User: The target is the GST N-terminal domain of glutathione S-transferase U25 from Arabidopsis thaliana.

Target sequence: DEVILLDFWPSMFGMRTRIALEEKNVKFDYREQDLWNKSPILLEMNPVHKKIPVLIHNGNPVCESLIQIEYIDEVWPSKT

Starting minibinder sequence: QILRYLRRVAFMGRQKLYMLELRDPEHVKSEVDERDIQRLASIIRREISAAERGDYRETERLIEEAERLMNEVFD

Co-folded model of the target and the binder:
Amino acid sequence: DEVILLDFWPSMFGMRTRIALEEKNVKFDYREQDLWNKSPILLEMNPVHKKIPVLIHNGNPVCESLIQIEYIDEVWPSKT
Amino acid sequence: QILRYLRRVAFMGRQKLYMLELRDPEHVKSEVDERDIQRLASIIRREISAAERGDYRETERLIEEAERLMNEVFD
């Protein structure tokens, strides 16, 4: 699986998603964004709000940190 | 578990606070107002304290407040 997290280091919402990925031991590509000079990938993957964090799983963007947490829990369930 | 989550929040919060206080040009651009840096640092310190006390609701409220300020300062 290709997992990319578009984040900005002071973001607390991005922190939520990073914690969720790390707790599931999911390997991901952390891509630091510059909110002063928003990257083409950020604008493409979250065109409505143009905000981080954006979780990209196999090319599919998931926006909003709390939705990302639910998504991560569904895709990588904890062992029972 | 909530307590493990809160410990991670506190840990990562300290890392963010450290980077803000260093004012590394690579992470804190010169266009950012010193007052805004201090306002964000203050919120993060309160967030860390709430997380260490185990106060999940206060921690989440401060996370929301910090994110709003970040978007005002850096966007």

Expert: All structures and outcomes here are computed, and none is measured.

User: What does A66Y do to the binder?

Expert: A66Y is predicted to be harmless, but brings no gain. In helix 3, A66 rests against target M12. Tyrosine keeps that contact, reaches target P10 and hydrogen-bonds to its backbone. Meanwhile, binder K29 loses its salt bridge to target D34, which may offset the benefit. The starting design remains the parent sequence, on which mutants are built.

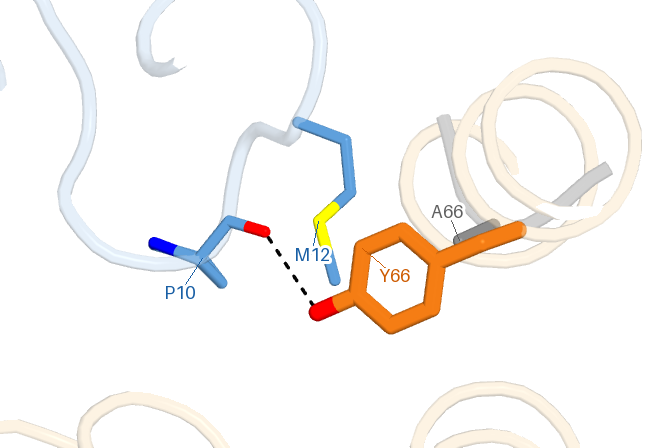
A66Y beside target P10 and M12, with the old side chain gray, the new one orange and target residues blue. The close-ups each come from a single predicted structure, whose polar contacts are dashed; a bond that most other predictions lack is treated as absent in the text.

User: What about R4D with M19W?

Expert: This helix 1 pair is computed to be neutral and is not kept. Aspartate gives up the salt bridge from R4 to target E23, while tryptophan lies against target W9 as methionine does. Binder K16 loses its hydrogen bonds to the target backbone, and binder D75 gains a salt bridge to target K51, so losses and gains may cancel.

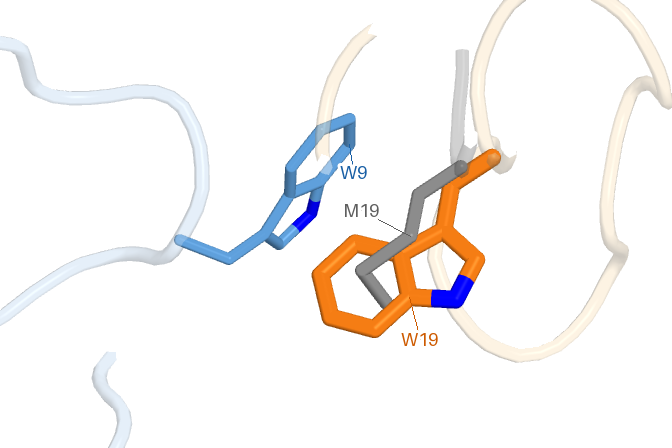
M19W beside target W9.

User: And E47L with N71D?

Expert: The calculation strongly disfavors this mutant, so the parent sequence stays. In the parent, E47 in helix 2 contacts target M12, and N71 in helix 3 grazes target L35. The mutant cannot be placed reliably on the target, and neither mutation can be blamed alone.

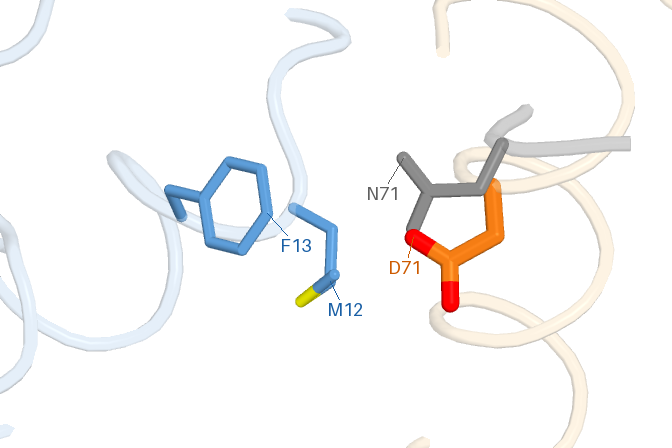
N71D with target M12 and F13, the old binder superimposed on the new pose.

User: How does L40I fare?

Expert: L40I is predicted to be very harmful and is dropped. L40, in helix 2, only brushes target P10, so its contacts do not explain why the mutant lacks a dependable binding mode. Perhaps the beta-branched isoleucine disturbs the binder's own packing.

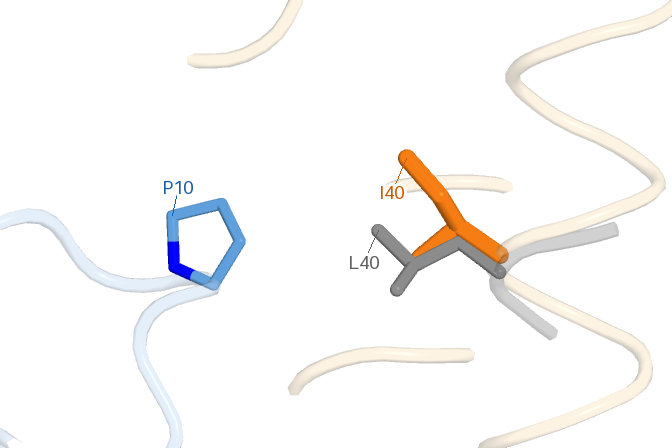
L40I near target P10.

User: What happens with E47A?

Expert: E47A is predicted to destabilize the complex greatly, and is also dropped. Glutamate lies against target M12, whereas with alanine the binder's placement is uncertain. A methyl group may be too small for this space, though size cannot explain the earlier leucine mutant.

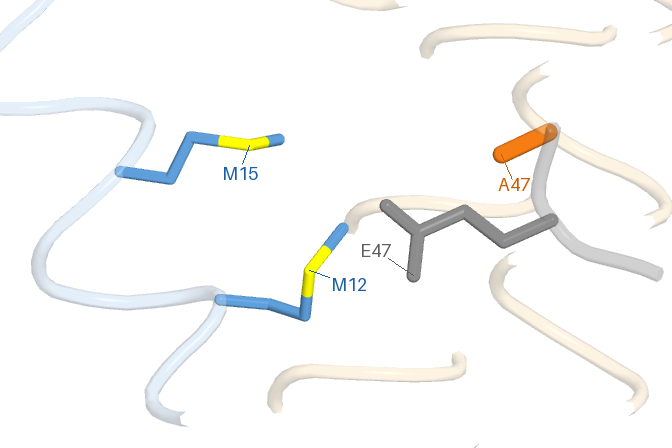
E47A with target M12 and M15.

User: What about K16H together with M70W?

Expert: The pair is far inferior by the score, leaving the parent sequence in place. K16, in helix 1, hydrogen-bonds to the backbone of target W9 and S11, while M70, in helix 3, covers target F8, P10 and S11. The mutant has no trustworthy pose. Either new ring might crowd this target loop, but their effects cannot be separated.

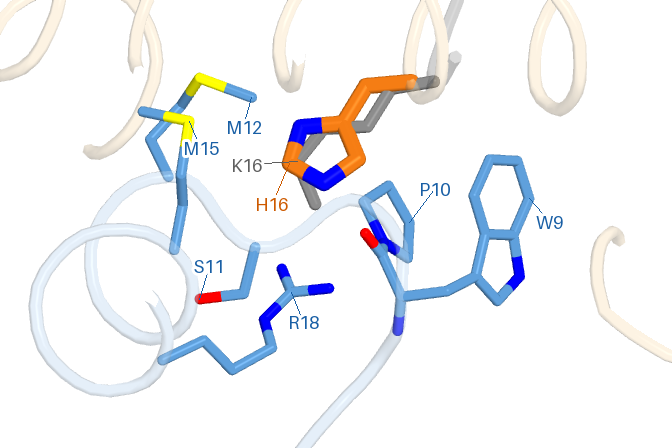
K16H with target W9, P10, S11, M12, M15 and R18.

User: And A66Y combined with M70F?

Expert: This mutant is slightly favored by the calculation and becomes the parent sequence. Y66 again hydrogen-bonds to the backbone of target P10. F70 keeps methionine's contacts and extends to target L35 and I52, suggesting that a phenyl ring suits this nonpolar patch. Since A66Y alone is neutral, the small gain probably comes from M70F or from the two working together.

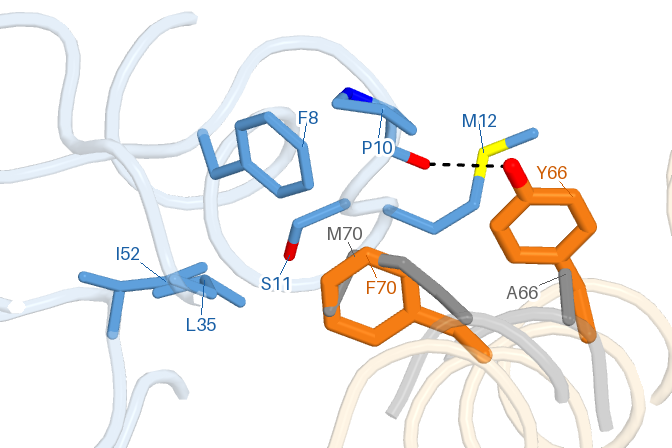
M70F and A66Y with target F8, P10, S11, M12, L35 and I52.

User: What does E47I with N71D do?

Expert: The pair is predicted to stabilize the complex, and both mutations join the parent sequence. Isoleucine replaces a charged neighbor of target M12 with a nonpolar one, a plausible match for methionine. Aspartate turns a glancing contact with target K51 into a salt bridge. Neither mutation is isolated here. The contrast with E47L plus N71D could reflect side-chain shape at position 47, or the presence of Y66 and F70.

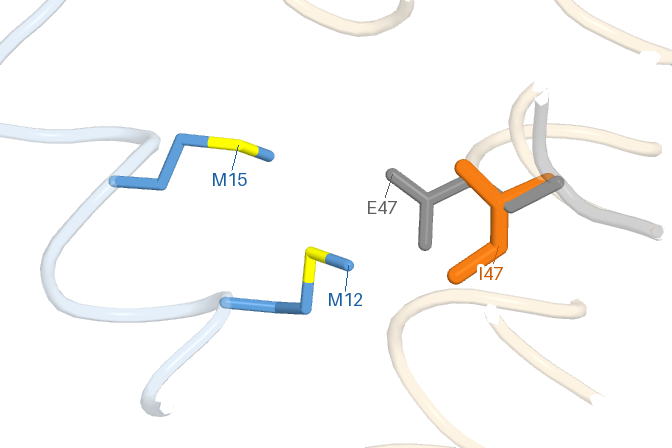
E47I with target M12 and M15.

User: How about E31H?

Expert: E31H is about level by the score and is not kept. In this parent, the loop residue E31 has no lasting target contact, while histidine leans on target W36. The loop also trades contacts, with binder P25 replacing binder H27 against target W9, apparently for no net benefit.

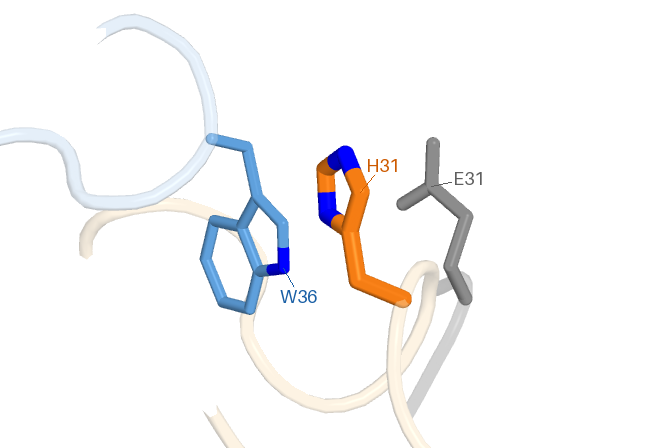
E31H beside target W36.

User: What about K16M with M19V?

Expert: Together they are predicted to be harmless, and the parent sequence is unchanged. Methionine loses lysine's hydrogen bonds to the target backbone but still touches target M12 and M15, and the smaller V19 still reaches target W9. This suggests that nonpolar contact is much of what lysine supplies here.

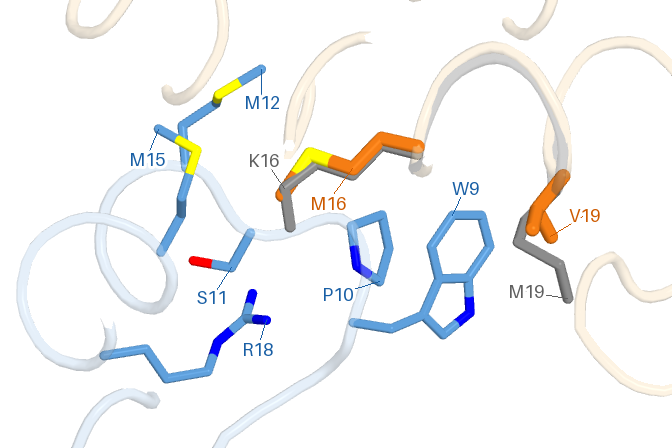
K16M and M19V with target W9, P10, S11, M12, M15 and R18.

User: And Y66M?

Expert: Y66M is computed to be highly unfavorable, so tyrosine stays. Methionine lies against target S11, M12 and F13, losing both the packing and the hydrogen bond at target P10. Far away, binder R4 separates from target E23. Since alanine is tolerated at position 66 in the starting design, the missing hydrogen bond is probably not the whole cause, and methionine may shift how the binder sits.

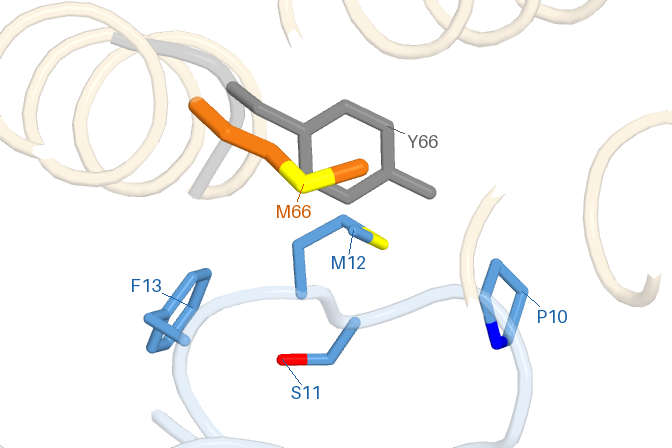
Y66M with target P10, S11, M12 and F13, the old binder superimposed on the new pose.

User: What does D75Q do?

Expert: D75Q is predicted to be helpful and enters the parent sequence. At the binder's C-terminus, aspartate only skims target K38. Glutamine settles against target L35 and K51 and hydrogen-bonds to the backbone of target I52, although binder F70 lets go of target L35. The longer, neutral side chain can donate hydrogen bonds as well as accept them, which may help anchor the tail.

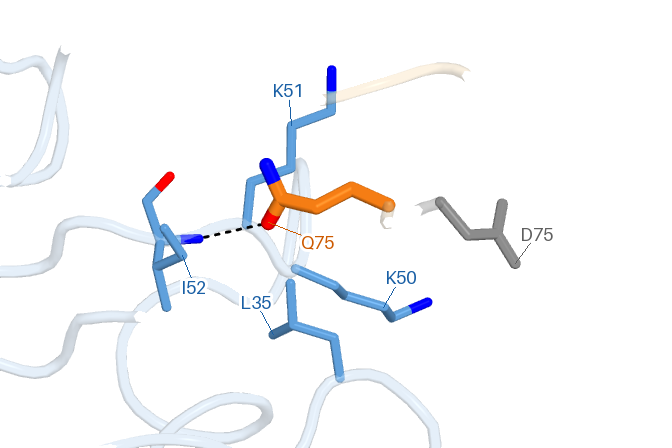
D75Q with target L35, K50, K51 and I52.

User: How does V9A with I63M fare?

Expert: The calculation is indifferent to this pair, and it is not carried forward. In helix 1, alanine retains only a trace of valine's contact with target M15. In helix 3, methionine stays on target M12 but exchanges target F13 for target M15 and R16. It may cover some of the surface that alanine vacates.

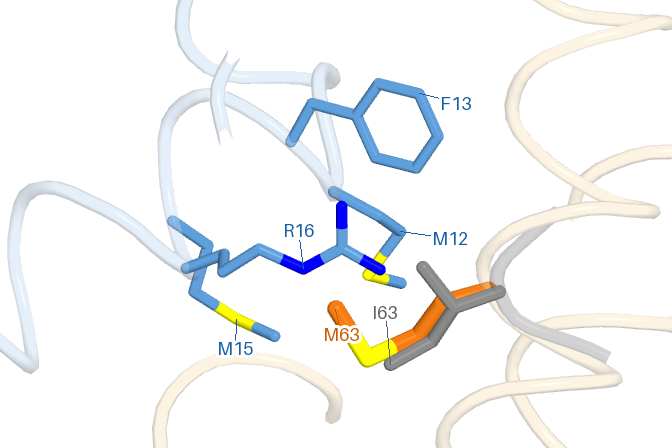
I63M with target M12, F13, M15 and R16.

User: What about E67K with F74L?

Expert: This helix 3 pair is predicted to destabilize the complex severely and is discarded. In the parent, E67 hydrogen-bonds to target S11 and the backbone of target M12 and F13, while F74 contacts target F8 and W36. No reliable arrangement emerges for the mutant. A carboxylate suits the exposed backbone NH groups at the start of a helix, and lysine cannot accept their hydrogen bonds. That is a plausible cause, but losing the aromatic ring may matter too.

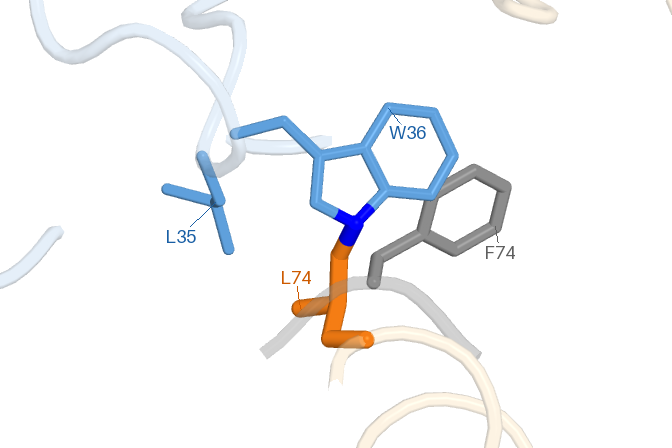
F74L with target L35 and W36, the old binder superimposed on the new pose.

User: And K16V with E60T?

Expert: The mutant is computed to be neutral, so the parent sequence stands. Valine touches target W9, P10 and M12 without lysine's hydrogen bonds. Threonine, in helix 3, gives up the salt bridge to target R16, and binder E64 loses its bridge to that arginine too. These polar contacts seem dispensable, or are offset as binder I63 meets target R16 and binder F70 regains target L35.

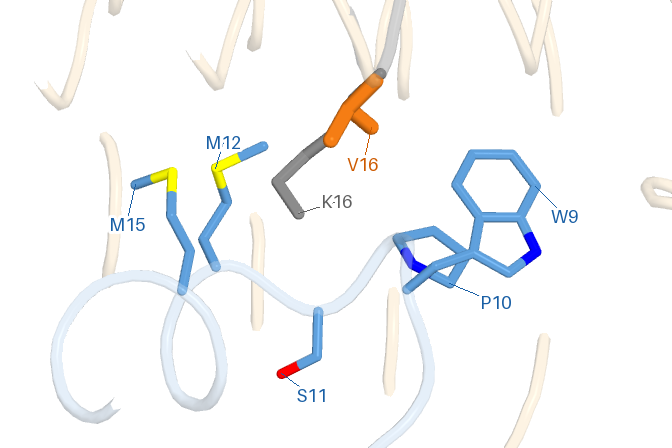
K16V with target W9, P10, S11, M12 and M15.

User: What does E31H do in the current parent sequence?

Expert: E31H is again predicted to be harmless without helping, and is left out. Histidine reaches target W36, which glutamate does not hold, and binder P25 and E26 engage target W9 and F8, respectively. Binder K16 loses its packing against target W9 and P10, perhaps canceling those gains.

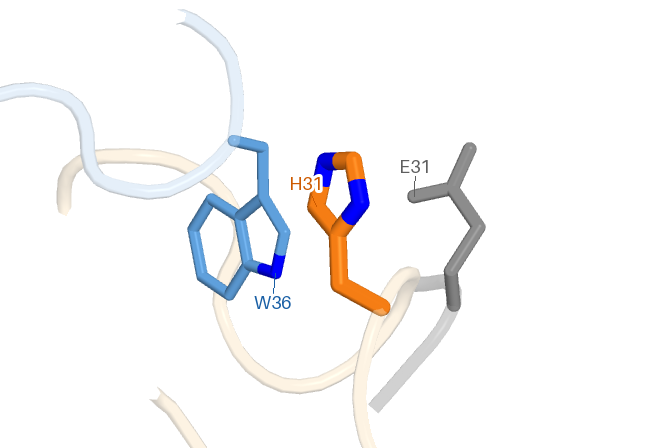
E31H next to target W36.

User: Which design is best overall?

Expert: The design carrying E47I, A66Y, M70F, N71D and D75Q, which is far superior to the start by the score.

Final sequence: QILRYLRRVAFMGRQKLYMLELRDPEHVKSEVDERDIQRLASIIRRIISAAERGDYRETERLIEEYERLFDEVFQ

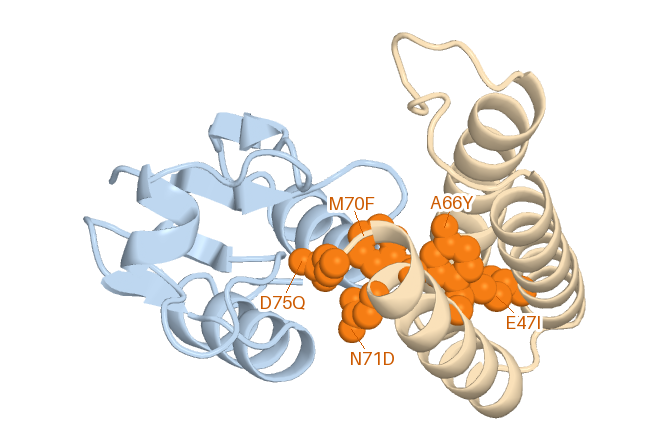
The whole final complex, with the target pale blue, the binder pale orange and side chains that differ from the start as orange spheres.

User: What does this target want from a binder?

Expert: The predictions favor nonpolar cover around target F8 through M15. Binder I44, I47 and I63 surround target M12, while aromatic residues at binder positions 66, 70 and 74 cover target P10, F8, I52 and W36. Helix 1 adds packing against target W9, M15 and I19. The favored design also has well-placed polar groups: glutamate at 67 for the backbone of target M12 and F13, aspartate at 71 for target K51, and glutamine at 75 for the backbone of target I52. Of the retained mutations, only D75Q shows a predicted benefit by itself.

Binder positions 4, 9, 16, 19, 31, 60 and 63 each tolerate some change, and extra contacts alone do not ensure a gain. The predictions argue against L40I, E47A and Y66M, and against the pairs E47L with N71D, K16H with M70W, and E67K with F74L, where individual blame remains unresolved.